# Mutations in a minibinder against a Penicillium restriction endonuclease type IV Mrr domain-containing protein

Target sequence: MYGIWNAILALQFPVAQGYIIRPQDRHTSQSGEQGFSDLHVFQYRNNATNADKFLIVQCKRAGTETQNAVWEQAVDQLSRYLSATHGKRRPAARTPVYGIAAVGRYVRVYKYNDVNQMVLNWVPKGMRWKMWNLKDHPQQIQRILDHILNNH

Starting binder: HNLTKEEAKAQNAHRKVVLRGLKKLIEPLEKILAAQGGDADPALAQEIDDLEAGYSWLAYVVRAND

Structure prediction before any mutation:
Amino acid sequence: MYGIWNAILALQFPVAQGYIIRPQDRHTSQSGEQGFSDLHVFQYRNNATNADKFLIVQCKRAGTETQNAVWEQAVDQLSRYLSATHGKRRPAARTPVYGIAAVGRYVRVYKYNDVNQMVLNWVPKGMRWKMWNLKDHPQQIQRILDHILNNH
Amino acid sequence: HNLTKEEAKAQNAHRKVVLRGLKKLIEPLEKILAAQGGDADPALAQEIDDLEAGYSWLAYVVRAND
């Protein structure tokens, strides 16, 4: 699933517009049993000295989507990485920052909350928060990705 | 970002290249899995399912932007 999300992000956030996708795979195992990795998305802007990280995708093993603990672990990991990067920003500096948990083909979407320094359930206005399926809900996932592209 | 018509067309053309590449990757893997029969590797089956899910999403996006 990691490779598919790398492709999705590369197609959605093109390098020509200053986007960089960094794999953060700290789980490289010689056993080859797990391919779980983090994908971190940054944008370089013309006048910026540093790239702005605005999205993390956490990939988890397929077949574990019914385990609440897997989703809780993904949320904790998203929150830990984003709070380490952004902390509690001043209100004027709170550009939107997002998290995606992908457990196999299933997807849940979150937004970083500066006050709580964690990600919270989130979808664009007019959508219902739920577990999406990459195969069955391509339109809804695309609406989410388009919102993120245009609002970060 | 507001893309020009030409930029949007080029972006969708790139998606079509990736979509074609995914199909060329999936088809040989499906043949390998089928040849395994009752000894089918569950990890291979899962990789094909993941590629097919991504293919389904990209096919939708390509169609929506034609």

All structures and outcomes are computed rather than measured, with each effect obtained by comparing predicted interfaces.

## Trial 1: A to W at position 53

The binder with A to W at position 53 is predicted to bind less avidly than the starting design. A53, in the binder's second helix, rests against target loop residues R105 and L134. The variant cannot be placed reliably, which suggests little room for a bulky ring. Alanine stays.

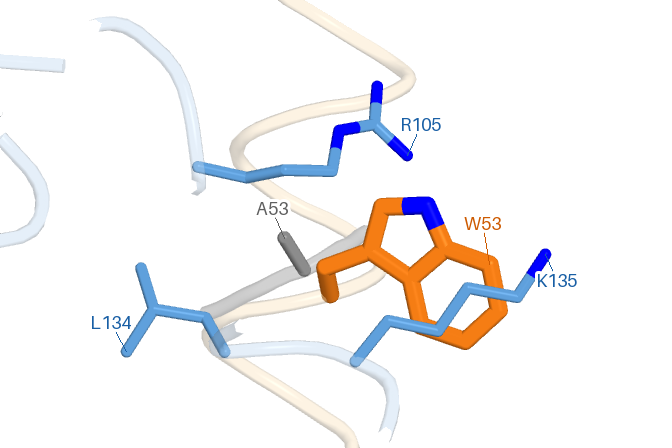
A to W at binder position 53 with target R105, L134 and K135 (old side chain gray, new orange, target residues blue). These views use one predicted model apiece and draw its polar contacts as dashes; the text goes by what most predictions agree on, which may be fewer bonds.

## Trial 2: W to F at position 57

Introducing W to F at position 57 is expected to tighten binding. In the second helix, W57 contacts target I8, L134 and P138 and hydrogen-bonds to Q142. Phenylalanine loses that bond but touches the same residues and adds target I141, so the smaller ring may sit better in this largely hydrophobic pocket.

Elsewhere, binder Q46 gains target G63, binder L58 shifts from target L11 to I8, and binder V61 loses target Q142. This variant becomes the working design.

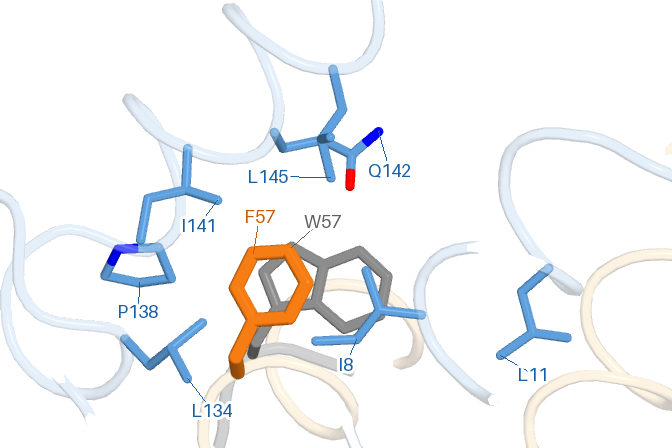
W to F at binder position 57 with target I8, L134, P138, I141 and Q142.

## Trial 3: V to T at position 18 and S to G at position 56

With V to T at position 18 and S to G at position 56, predicted binding is down against the working design. Binder V18, in the first helix, lies against target L11, while binder S56 grazes target K135. No dependable complex emerges. Threonine may weaken a nonpolar contact, or glycine may loosen the second helix. Neither is kept.

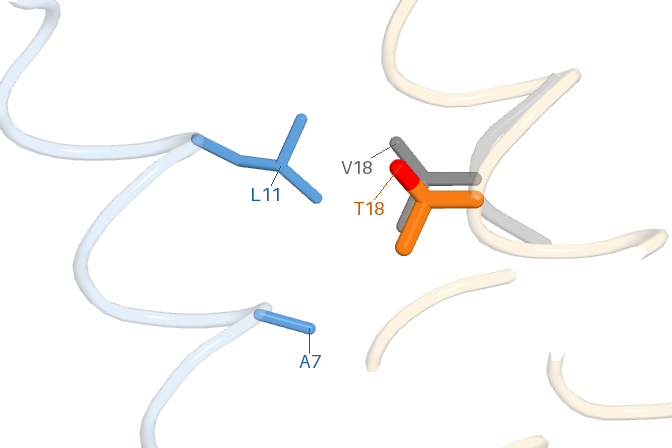
V to T at binder position 18 with target A7 and L11.

## Trial 4: F to L at position 57

If tested, F to L at position 57 is expected to finish far behind the working design. The phenyl ring spans target I8, L134, P138, I141 and Q142. Leucine, shorter and not flat, may fill this pocket poorly, although its placement is uncertain.

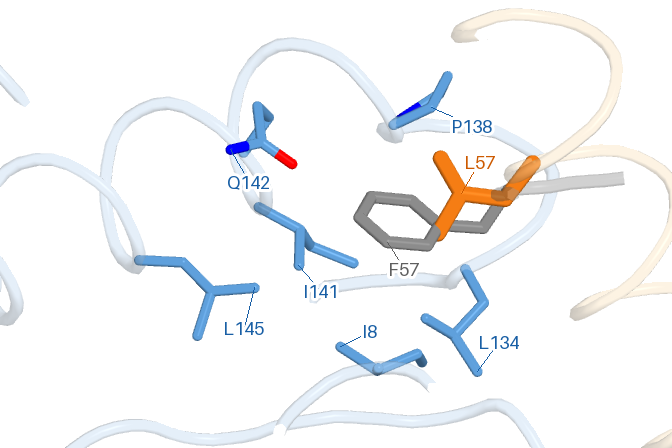
F to L at binder position 57, overlaid on the earlier pose, with target I8, L134 and I141.

## Trial 5: F to M at position 57

The variant with F to M at position 57 is predicted to bind less tightly than the working design. The ring's pocket contacts give way to an unresolved interface. Methionine is hydrophobic, but its flexible chain probably substitutes poorly for a rigid ring. F57 remains.

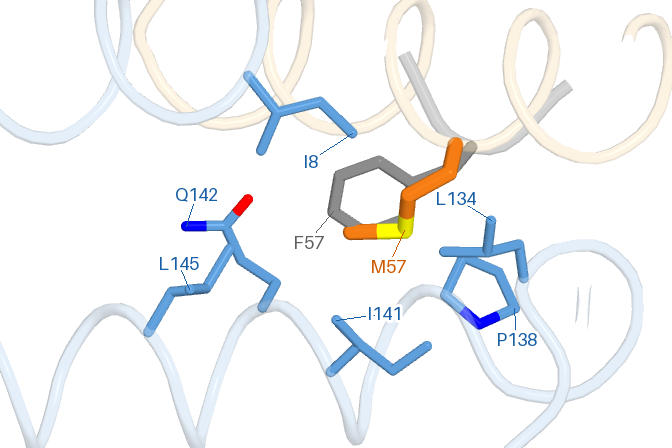
F to M at binder position 57 with target I8, L134 and I141.

## Trial 6: L to M at position 22

The binder with L to M at position 22 is predicted to bind about as avidly as the working design. Either side chain reaches target I4 from the first helix, suggesting tolerance for similarly sized nonpolar residues. Binder F57 gains target L145 without evident benefit, and leucine is retained.

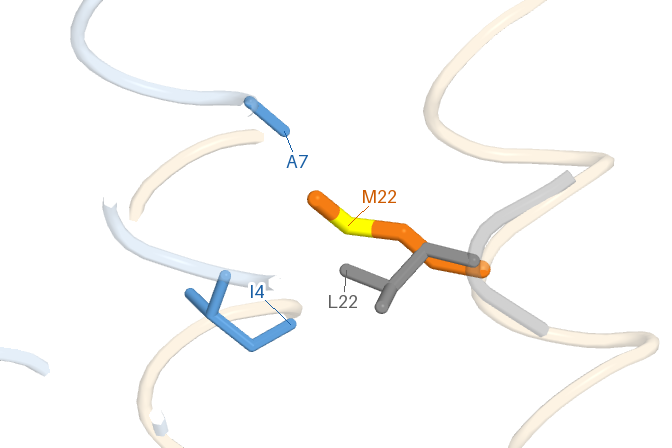
L to M at binder position 22 with target I4 and A7.

## Trial 7: E to R at position 47 and L to I at position 58

Adding E to R at position 47 and L to I at position 58 is expected to make binding tighter. Binder E47 only brushes target A62, and arginine finds no lasting partner. Binder L58 touches target I8, whereas isoleucine reaches both I8 and L11.

Binder F57 gains target L145, and binder V61 regains target Q142. Binder Q46 loses target G63, and binder D50 loses target G104 and a salt bridge to R105. Broader hydrophobic packing may outweigh these losses, but neither mutation can be credited alone. Both enter the working design.

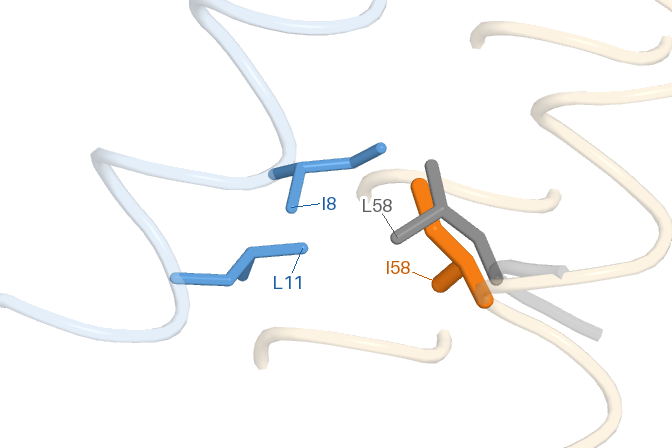
L to I at binder position 58 with target I8 and L11.

## Trial 8: D to I at position 49 and F to M at position 57

With D to I at position 49 and F to M at position 57, computed binding falls below that of the working design. Isoleucine packs against target R105, replacing a backbone hydrogen bond, and binder D50 regains target G104. Methionine stays in the pocket but loses target I8 and L145, a plausible cost given trial 5. The pair is dropped.

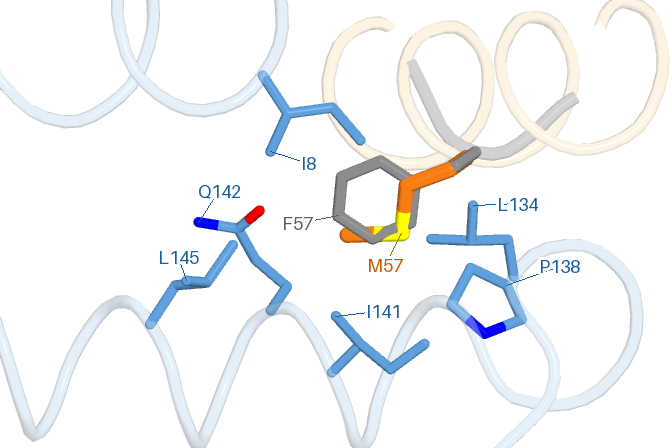
F to M at binder position 57 with target I8, P138 and L145.

## Trial 9: L to V at position 3 and A to E at position 53

If tested together, L to V at position 3 and A to E at position 53 are expected to trail the working design by a wide margin. Binder loop residue 3 loses its faint contact with target Q17. Glutamate keeps alanine's contact with target R105 and adds a salt bridge.

However, binder H1 and L22 lose target L149 and I4, respectively, and binder D49 loses its backbone hydrogen bond to target R105. The new charge pair apparently cannot compensate, and neither mutation is kept.

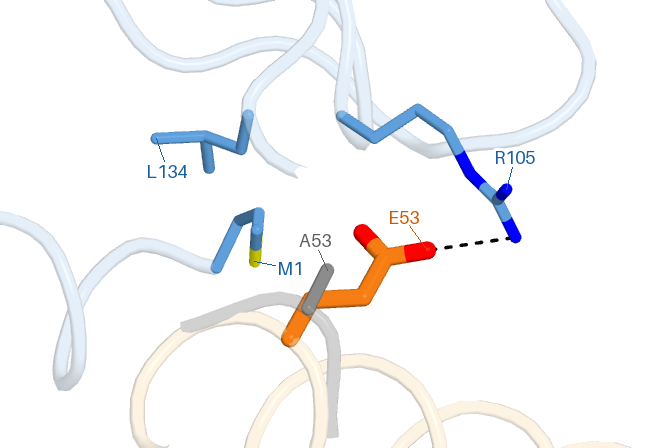
A to E at binder position 53 with target M1, R105 and L134.

## Trial 10: L to R at position 51

The variant with L to R at position 51 is predicted to bind far less tightly than the working design. Binder L51 meets target I4 from the second helix. Arginine yields no reliable arrangement, perhaps because it brings charge into a nonpolar contact.

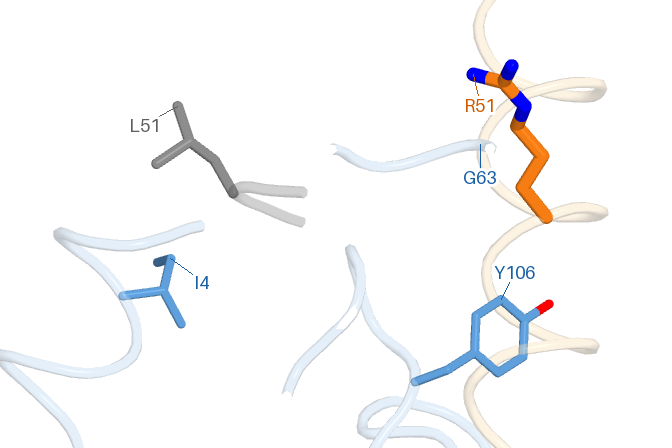
L to R at binder position 51, overlaid on the earlier pose, with target I4, G63 and Y106.

## Trial 11: Y to I at position 60

The binder with Y to I at position 60 is predicted to bind much less avidly than the working design. Y60, late in the binder's second helix, lies against target helix residues P138 and Q139. Isoleucine's contacts cannot be assigned, but its branched shape may fit this surface badly.

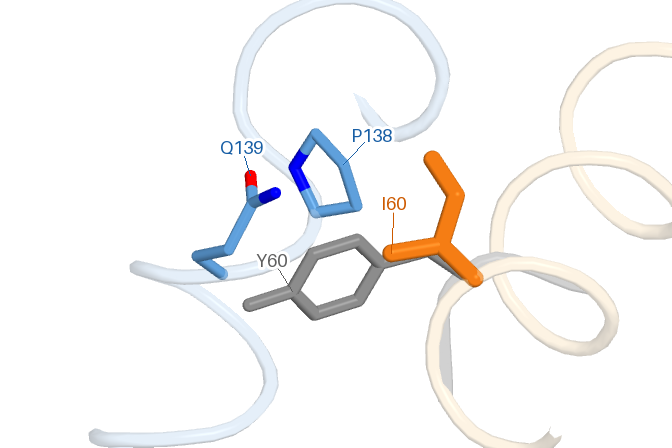
Y to I at binder position 60 with target P138 and Q139.

## Trial 12: F to W at position 57

Introducing F to W at position 57 is expected to weaken binding greatly. Phenylalanine now reaches target L145 as well as the rest of the pocket, while the reversion leaves the complex ill-defined. The starting design accommodated tryptophan, so the mutations from trial 7 may leave less room for it.

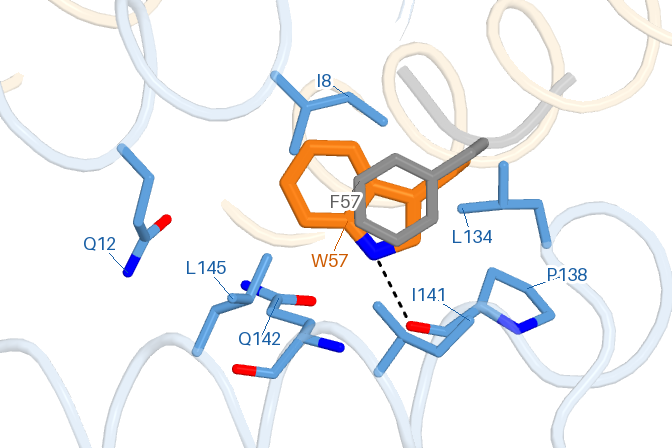
F to W at binder position 57 with target I8, Q12, I141 and L145.

## Trial 13: F to L at position 57

With F to L at position 57, modelled binding is sharply down against the current working design. As in trial 4, no trustworthy contacts replace those of the ring, suggesting that hydrophobicity alone does not satisfy the pocket.

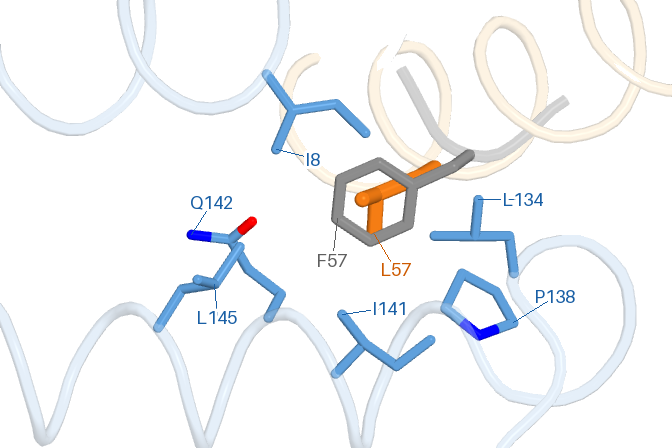
F to L at binder position 57 with target I8, I141 and L145.

## Trial 14: L to Q at position 51

If tested, L to Q at position 51 is expected to come out far behind the working design. Leucine contacts target I4, whereas the variant has no settled placement. Since neutral glutamine fares badly, as arginine does, lost nonpolar packing is a likelier cause than charge alone.

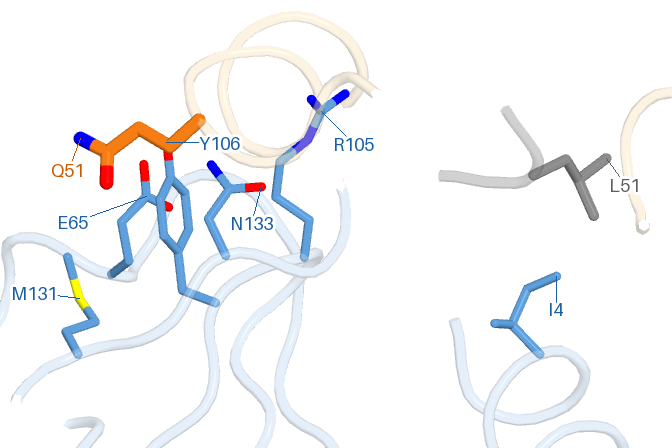
L to Q at binder position 51, overlaid on the earlier pose, with target I4, R105 and Y106.

## Trial 15: I to T at position 58

The variant with I to T at position 58 is predicted to bind much less tightly than the working design. Isoleucine bridges target I8 and L11. Threonine branches similarly but is smaller and polar, probably a poor match for this patch, though its contacts are unresolved.

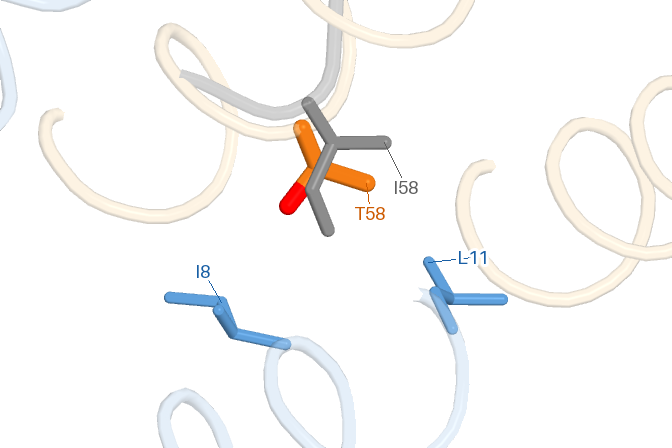
I to T at binder position 58 with target I8 and L11.

## Trial 16: R to E at position 15 and D to P at position 49

The binder with R to E at position 15 and D to P at position 49 is predicted to bind far less avidly than the working design. Binder R15 leans on target L11, and binder D49 forms a backbone hydrogen bond with target R105. The variant cannot be positioned with confidence. Charge reversal, distortion of the second helix by proline, or both could be responsible.

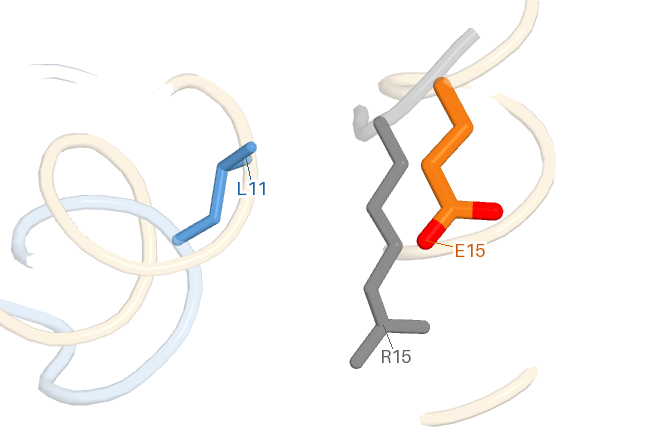
R to E at binder position 15, overlaid on the earlier pose, with target L11.

## Trial 17: Y to A at position 60

Introducing Y to A at position 60 is expected to leave binding about the same. Alanine keeps target P138 but loses Q139, and binder F57 loses target L145. The tyrosine ring thus seems dispensable, although the working design retains it.

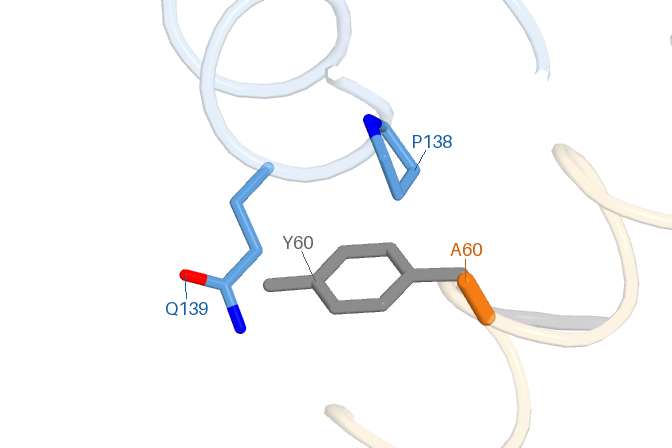
Y to A at binder position 60 with target P138 and Q139.

## Trial 18: Y to L at position 60

With Y to L at position 60, predicted binding drops far below that of the working design. Tyrosine's contacts with target P138 and Q139 give way to an uncertain interface. Because alanine is tolerated, branched aliphatic bulk is a more plausible problem than loss of the ring.

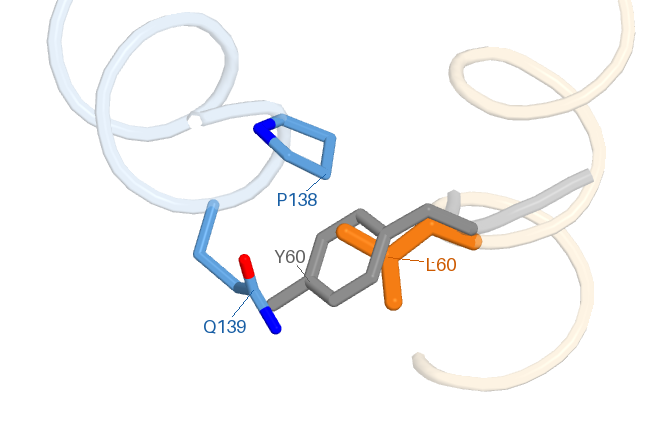
Y to L at binder position 60 with target P138 and Q139.

## Trial 19: D to L at position 50

If tested, D to L at position 50 is expected to finish far ahead of the working design. Aspartate, in the second helix, touches target M1, whereas leucine nestles against target I4, G104 and R105. Binder D49 loses its backbone hydrogen bond to target R105, though the two share a salt bridge in the new complex. Leucine probably extends the hydrophobic interface while avoiding the cost of stripping water from a carboxylate. The mutation is kept.

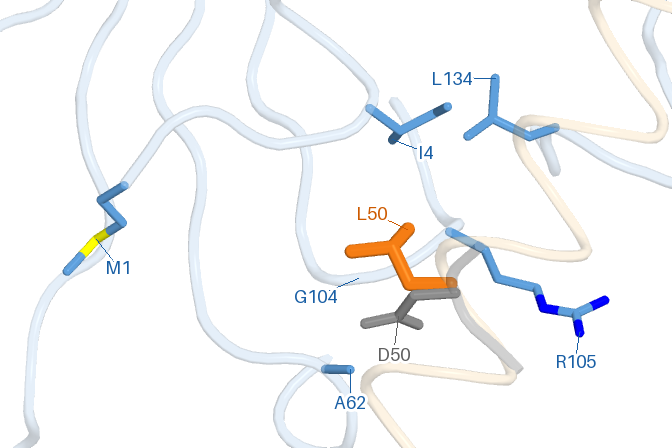
D to L at binder position 50 with target M1, I4, G104 and R105.

## The design with R47, L50, F57 and I58

The best design overall combines the mutations of trials 2, 7 and 19. It has a confidently modelled interface and is predicted to bind far better than the starting binder.

Final binder: HNLTKEEAKAQNAHRKVVLRGLKKLIEPLEKILAAQGGDADPALAQRIDLLEAGYSFIAYVVRAND

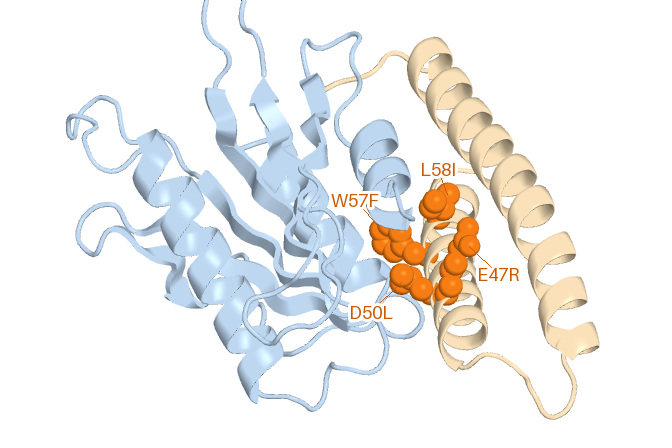
The final complex, with the target pale blue, the binder pale orange and side chains that differ from the start as orange spheres.

The predictions favor closely fitted nonpolar side chains on the binder's second helix. These are phenylalanine at 57 in the pocket of target I8, L134, P138, I141, Q142 and L145, and leucine at 50 against target I4, G104 and R105. They also favor keeping leucine at 51 and isoleucine at 58, although the latter's advantage over leucine appears only in a trial that also introduces R47. From the first helix, binder H14, R15 and V18 cover target L11, while leucine or methionine at 22 meets target I4.

The predictions disfavor tryptophan, leucine or methionine at binder position 57 and polar replacements at 51 or 58. They favor keeping 53 small, and accept tyrosine or alanine at 60, but not isoleucine or leucine.